# Shaping a nanobody against a Gerbera lipid-transfer protein

The target is a non-specific lipid-transfer protein from Gerbera hybrida, a member of a family of small, disulfide-rich plant proteins.

Target sequence: ISCGQVTSGLVPCFGYLAAGGPVPPACCNGVRGLNNAAKTTPDRQTACGCLKGILAANTRINLNNANSLPGKCGISIGYKITPNIDCSKIH

Starting nanobody: QLQLVESGGGLVQAGGSMRLSCAASRNIEDMLVGWHRQAPGKQRELVAKIFADLTNYADSVKGRFTISRDNTKNTVYLQMNSLKVEDTAVYYCAATNYAVNKEYWGQGTQVTVSS

Structure prediction before any mutation:
Amino acid sequence: ISCGQVTSGLVPCFGYLAAGGPVPPACCNGVRGLNNAAKTTPDRQTACGCLKGILAANTRINLNNANSLPGKCGISIGYKITPNIDCSKIH
Amino acid sequence: QLQLVESGGGLVQAGGSMRLSCAASRNIEDMLVGWHRQAPGKQRELVAKIFADLTNYADSVKGRFTISRDNTKNTVYLQMNSLKVEDTAVYYCAATNYAVNKEYWGQGTQVTVSS
């Protein structure tokens, strides 16, 4: 998995991530696709790092919306999305 | 181990343009890469950053500077247009790998804008 894949999969989500409101179906398709692609512990650690990079580069993202998104798409990622998460500890 | 080498700095007249390059010793596609600058007597400040297709700029350079990347060359660029004397600084490239919490810095390149 690469951060190009993660970013591309989440493009349909950026409106929701910034402003809230309804989650587009294309956004949840992307979230599910990325969840399915992150099969190994290294994959999940890389994806975590990509999420942190996206947060650092897109300062309009609301953290409450980011944390609500997996559940709204029927996915559990097992950690809270914060700027401070230690991705090396994700399993 | 990641090495970052900045190049392209020098002397330029106000109103001019200059392009800085940050060449990495290996793939930096999954890293946040930023340009920072430090003018004499001032604190280092972020100028621009890029992660994948996402870019962000300090207000003082919006509309004048553009950050871009070429992943085939492991290189990030800073195109600086409409340069002002206050843009004079040492410019540093930094890359952050959030998956392993590693941060890397280049040695810096001097940019001097004369009136």

Numbering runs sequentially along each chain and follows no antibody scheme. All structures and binding outcomes here are computed, not measured.

The site is mostly helical, taking in target C3, T7 and F14 and the stretch from G49 to A57, with loops around T59 and D86 at its edges.

In the starting binder, CDR1 places D30 against target C3 and L32 against target A56. CDR2 supplies K49, F51, A52 and L54. From CDR3, Y98 lies along a helix and N101 hydrogen-bonds to target D86. Each step mutates the baseline, meaning the best design so far.

## 1. T55M

If T55M were made, predicted binding would be essentially untouched. Threonine and methionine at this CDR2 position both only graze target A57. Binder Y98 loses contact with target A56, and binder N101 its hydrogen bond to target D86, at no apparent cost. The baseline stays.

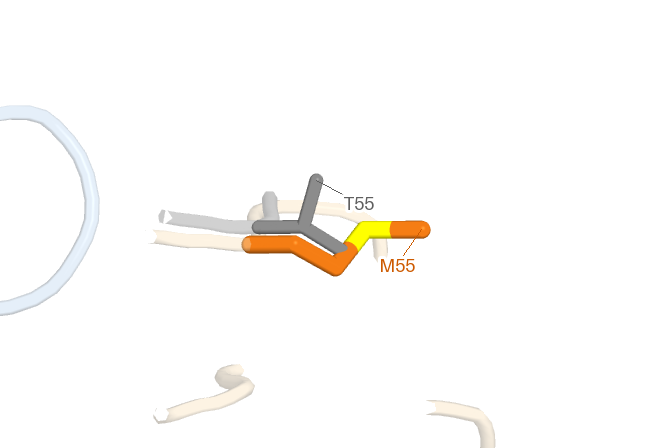
T55M, with the old side chain gray and the new one orange; target residues, blue in close-ups, are too distant to appear here. Throughout, dashed lines are the polar contacts of just the one model drawn; a bond that most other predictions lack is treated as absent in the text.

## 2. F51L

With F51L adopted, the binder is predicted to bind more loosely. F51, in CDR2, rests against target C3, C50, G53 and I54. Leucine no longer reaches C50, and nearby binder residues lose some packing on target A56 and A57, though other contacts form. The smaller side chain probably fills this nonpolar patch less well, and F51 is kept.

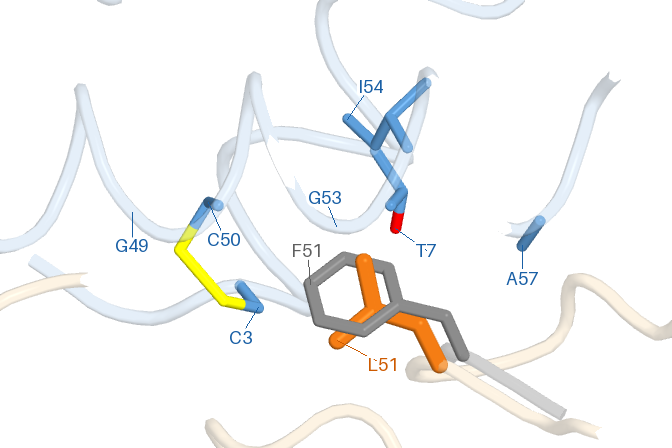
F51L among target C3, C50, G53 and I54.

## 3. F51M and N56S

Introduced into the baseline, F51M and N56S produce a slight loss in predicted binding. Methionine keeps the ring's partners, including target C50, while binder position 56, also in CDR2, only skims the target before and after. A flexible nonpolar chain may be a near substitute for phenylalanine, but the two effects cannot be separated. Neither mutation is kept.

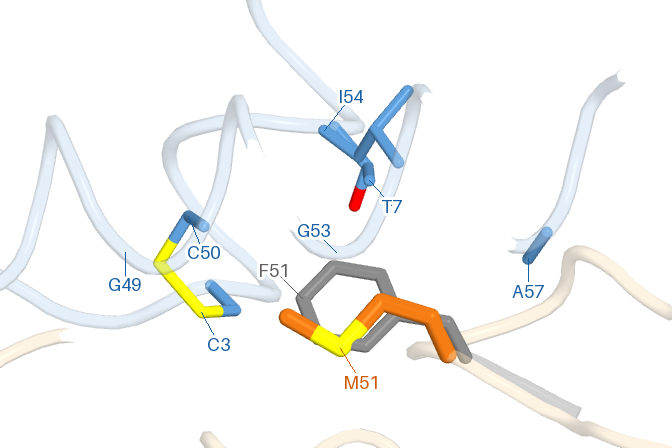
F51M beside target C3, C50, G53 and I54.

## 4. A52H

The binder with A52H is predicted to be comparable to the baseline. This CDR2 position trades contact with target T7 for contact with target C3, while binder D30 and N101 lose their hydrogen bonds. There seems to be room for a larger residue, but alanine stays.

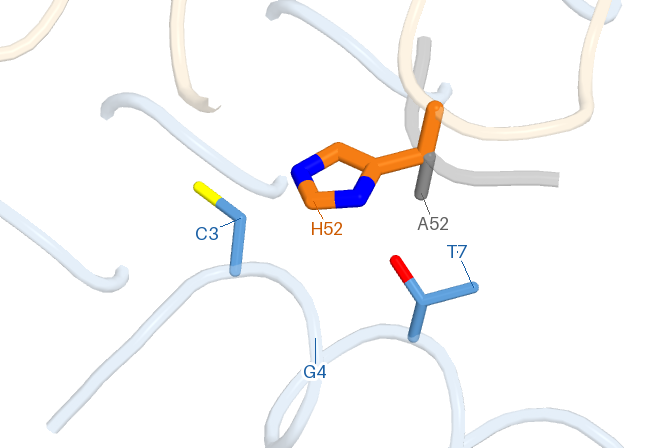
A52H near target C3, G4 and T7.

## 5. F51Y

Due to F51Y, the modelled interaction is severely undermined. No reliable bound arrangement emerges, so the new contacts are unknown. Tyrosine adds only a hydroxyl, but burying that group without a partner among target C3, C50, G53 and I54 would plausibly be costly. F51 remains.

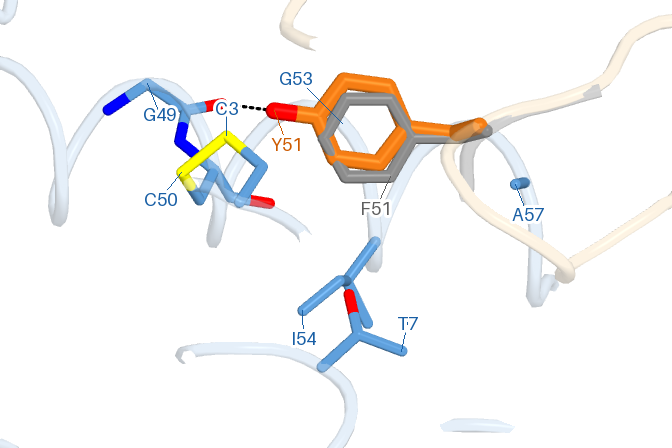
F51Y with target C3, C50, G53 and I54.

## 6. A99N

If A99N were made, binding would be expected to stay about the same. Either residue at this CDR3 position merely brushes target Q45, T46 and G49, suggesting a peripheral role. Binder N101 shifts its hydrogen bond from target D86 to target K52. The baseline is unchanged.

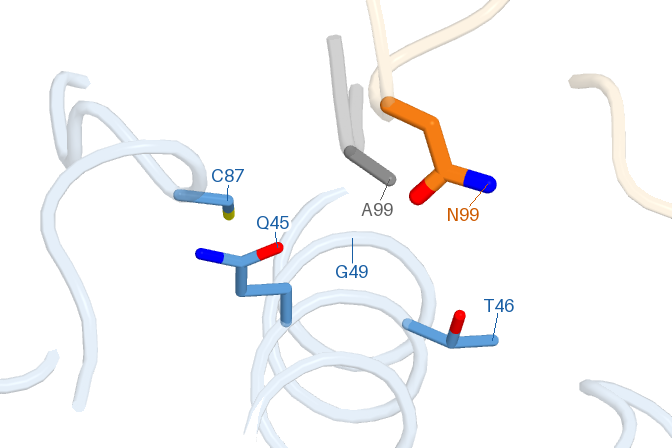
A99N near target Q45, T46, G49 and C87.

## 7. L32F

Once L32F is in place, the binder is predicted to hold the target more loosely. The CDR1 leucine touches target A56, and phenylalanine also reaches A57. Binder K49 moves its packing from target A56 to A57, so the ring may crowd its neighbour, although the contacts give no clear explanation. L32 is retained.

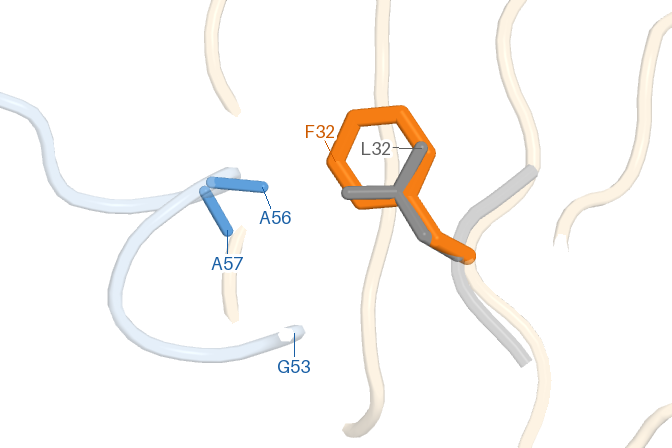
L32F beside target G53, A56 and A57.

## 8. N101D

Introduced into the baseline, N101D produces a slight gain in predicted binding. The CDR3 asparagine hydrogen-bonds to target D86, whereas aspartate forms a salt bridge with target K52. Its negative charge also sits near that of D86, and this repulsion may explain why the gain is small. N101D is carried forward.

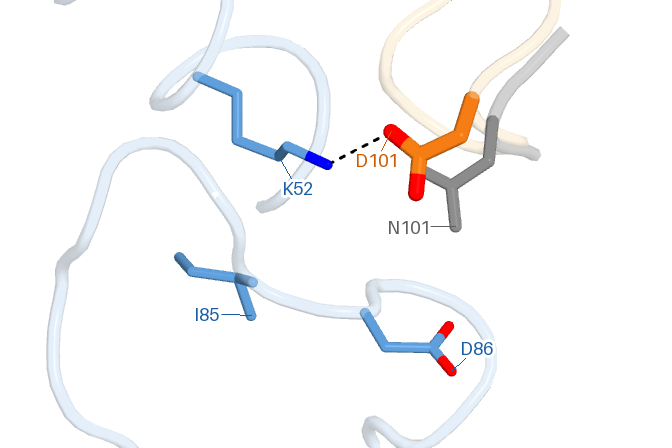
N101D with target K52, I85 and D86.

## 9. K49F

The binder with K49F is a far weaker predicted hit than the baseline. The lysine donates a hydrogen bond to the backbone of target A56, which a phenyl ring cannot do. The variant cannot be placed with confidence, so the lost bond and added bulk are only likely causes. K49 stays.

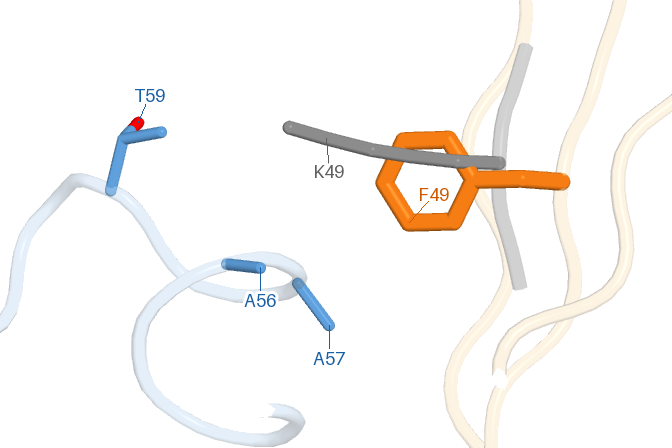
K49F near target A56, A57 and T59.

## 10. D30H and A52Q

Due to D30H and A52Q, the modelled interaction is reinforced. Histidine gives up the aspartate's hydrogen bond to the backbone of target C3 and hardly meets that residue. Glutamine keeps the alanine's contact with target T7, adds packing on C3 and hydrogen-bonds to the backbone of G4. Binder N56 also gains a hydrogen bond to target T59. The new contacts may outweigh the lost ones, but neither mutation can be credited alone. Both enter the baseline.

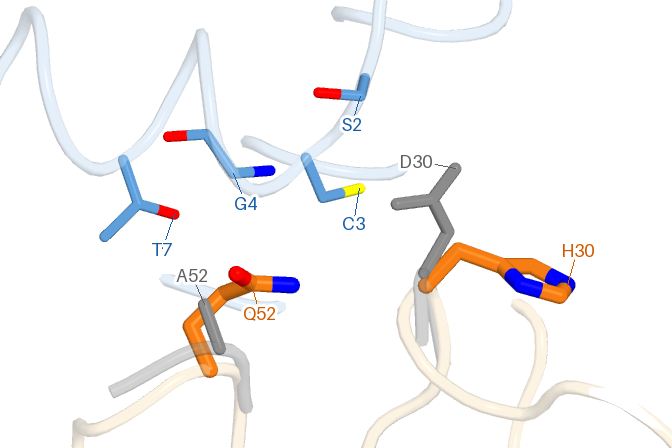
D30H and A52Q beside target S2, C3, G4 and T7.

## 11. Q52V and N56L

If Q52V and N56L were made, predicted binding would be badly compromised. Valine lies against target C3, G4 and T7 but cannot reproduce the glutamine's hydrogen bond. Leucine likewise loses the bond to target T59 and makes only glancing contact. Removing both amides probably accounts for the loss, in unknown shares. Neither mutation is kept.

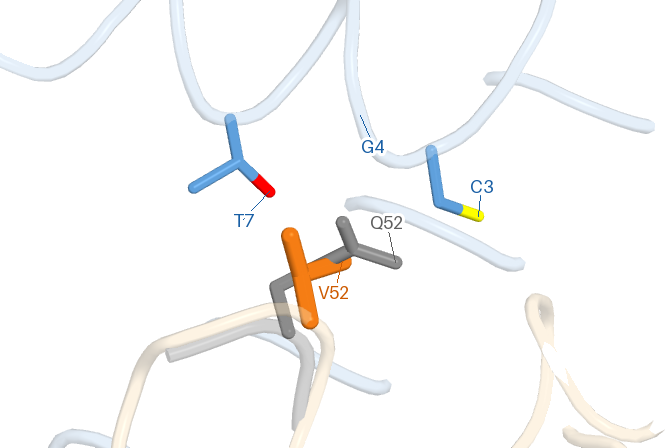
Q52V near target C3, G4 and T7.

## 12. Q52L and D101W

With Q52L and D101W adopted, the binder is expected to bind far more loosely. Hydrophobic side chains replace the amide that bonds to target G4 and the carboxylate that pairs with target K52. No trustworthy complex is obtained, and either change could be responsible. The baseline stands.

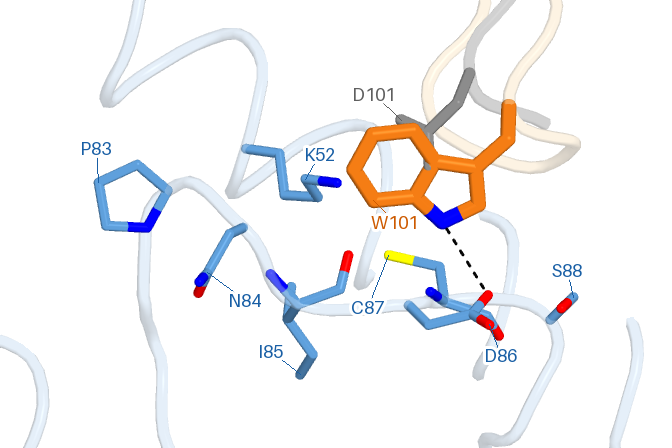
D101W with target K52 and residues P83 to S88.

## 13. L54I and N56L

Introduced into the baseline, L54I and N56L produce a large loss in computed binding. Binder L54 touches target F14 and I54; its replacement keeps these and adds target A57 and N58. Leucine at binder position 56 again forfeits the hydrogen bond to target T59. Its presence in step 11 makes N56L a suspect, but isoleucine's different branching could also matter. Both are discarded.

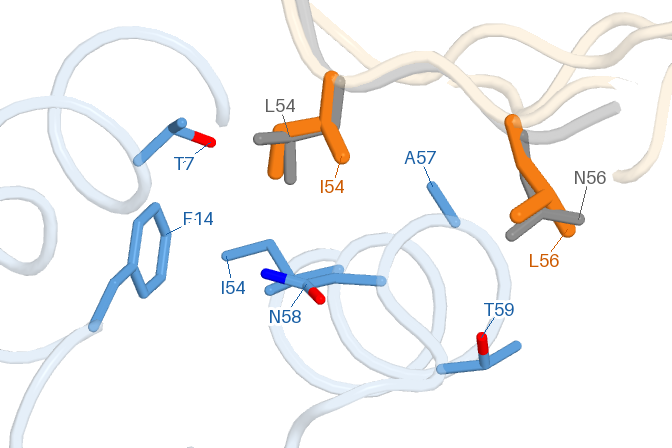
L54I and N56L near target F14, I54, A57, N58 and T59.

## 14. F51R and D101W

The binder with F51R and D101W is predicted to be far weaker than the baseline. Arginine would bring charge into the nonpolar patch around target C50, and tryptophan cannot form the salt bridge with target K52. Both explanations are inferences, since the variant's placement is uncertain. Neither mutation is retained.

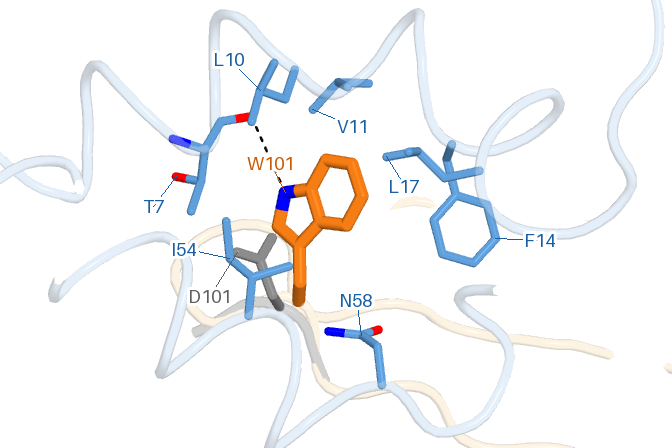
D101W, with the old binder overlaid on the new pose, near target T7, V11, F14 and I54.

## 15. Q52V and N56K

Once Q52V and N56K are in place, the binder is predicted to bind more loosely. Valine touches target C3 and G4 but loses the G4 hydrogen bond and the T7 contact. Lysine leans on target T59 without hydrogen-bonding to it, and binder L54 comes away from target F14. The drop is smaller than in step 11, suggesting that alongside V52, lysine suits position 56 better than leucine does. The baseline stays.

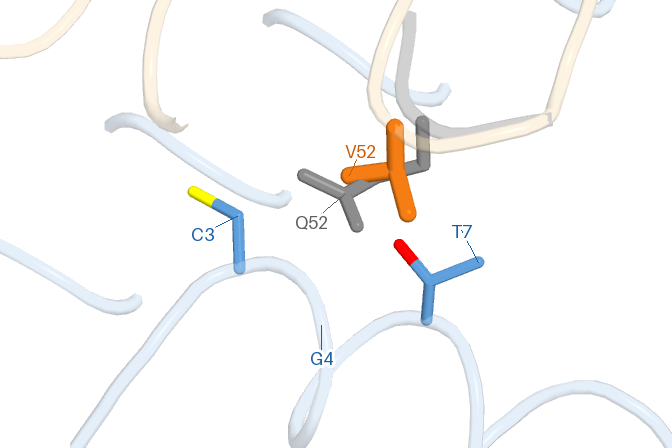
Q52V beside target C3, G4 and T7.

## 16. H30N and D53F

Due to H30N and D53F, the predicted interaction is reinforced. Where histidine only grazes target C3, asparagine packs against it and restores the backbone hydrogen bond. In CDR2, D53 has no stable partner, whereas phenylalanine covers target T7, V11 and F14. Burying this largely nonpolar helix face and regaining the bond may both help, though their effects are not isolated. Both mutations are carried forward.

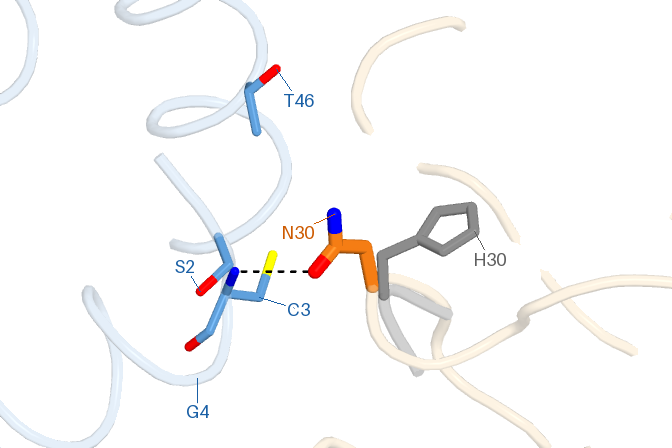
H30N near target S2, C3, G4 and T46.

## 17. L32W and Q52L

If L32W and Q52L were made, binding would be expected to suffer severely. In the baseline, binder L32 meets target A56, and binder Q52 rests on target C3 and T7. The variant yields no dependable complex. Excess bulk at position 32 would agree with step 7, but Q52L may contribute too. Neither is kept.

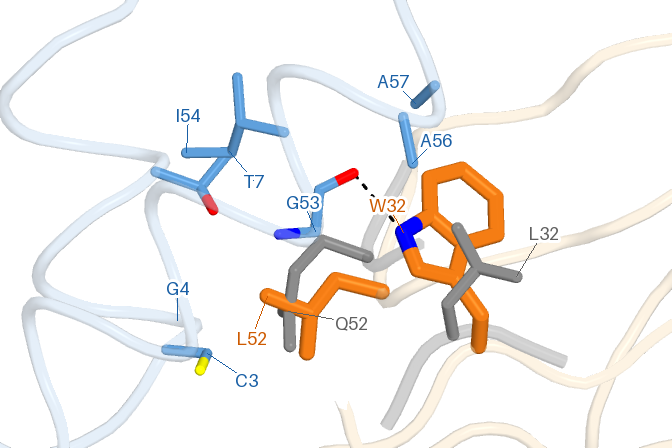
L32W and Q52L with target C3, G4, T7, A56 and A57.

## The resulting design

The best design comes from step 16. It carries D30N, A52Q, D53F and N101D relative to the start and is predicted to bind far better, with a confidently modelled interface.

Final sequence: QLQLVESGGGLVQAGGSMRLSCAASRNIENMLVGWHRQAPGKQRELVAKIFQFLTNYADSVKGRFTISRDNTKNTVYLQMNSLKVEDTAVYYCAATNYAVDKEYWGQGTQVTVSS

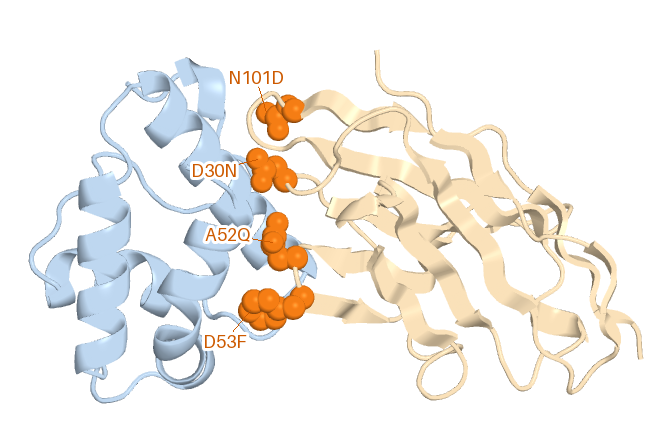
The final complex, with the target pale blue, the binder pale orange and side chains that differ from the start as orange spheres.

## What this target wants from a binder

The predictions favor a nonpolar core built from CDR2. Phenylalanine is preferred at binder position 51, against target C3, C50, G53 and I54. Binder F53 and L54 extend the cover to target F14, while binder L32 and Y98 meet the helix around target A56. Y98 is never varied, so its role rests on contacts alone.

Around this core, they favor polar side chains with specific partners: binder K49 for the backbone of target A56, binder N56 for target T59 and, modestly, binder D101 for target K52. The best design also has amides at binder positions 30 and 52, beside target C3, although Q52 no longer shows its hydrogen bond to target G4. Support for N30, Q52, F53, L54 and N56 comes from paired mutations and is less certain.

The predictions disfavor a hydroxyl or a smaller branched side chain at binder position 51, and aromatic rings at 32 or 49. Paired mutations also caution against a charge at 51, hydrophobic replacements for the amides at 52 and 56, and tryptophan at 101.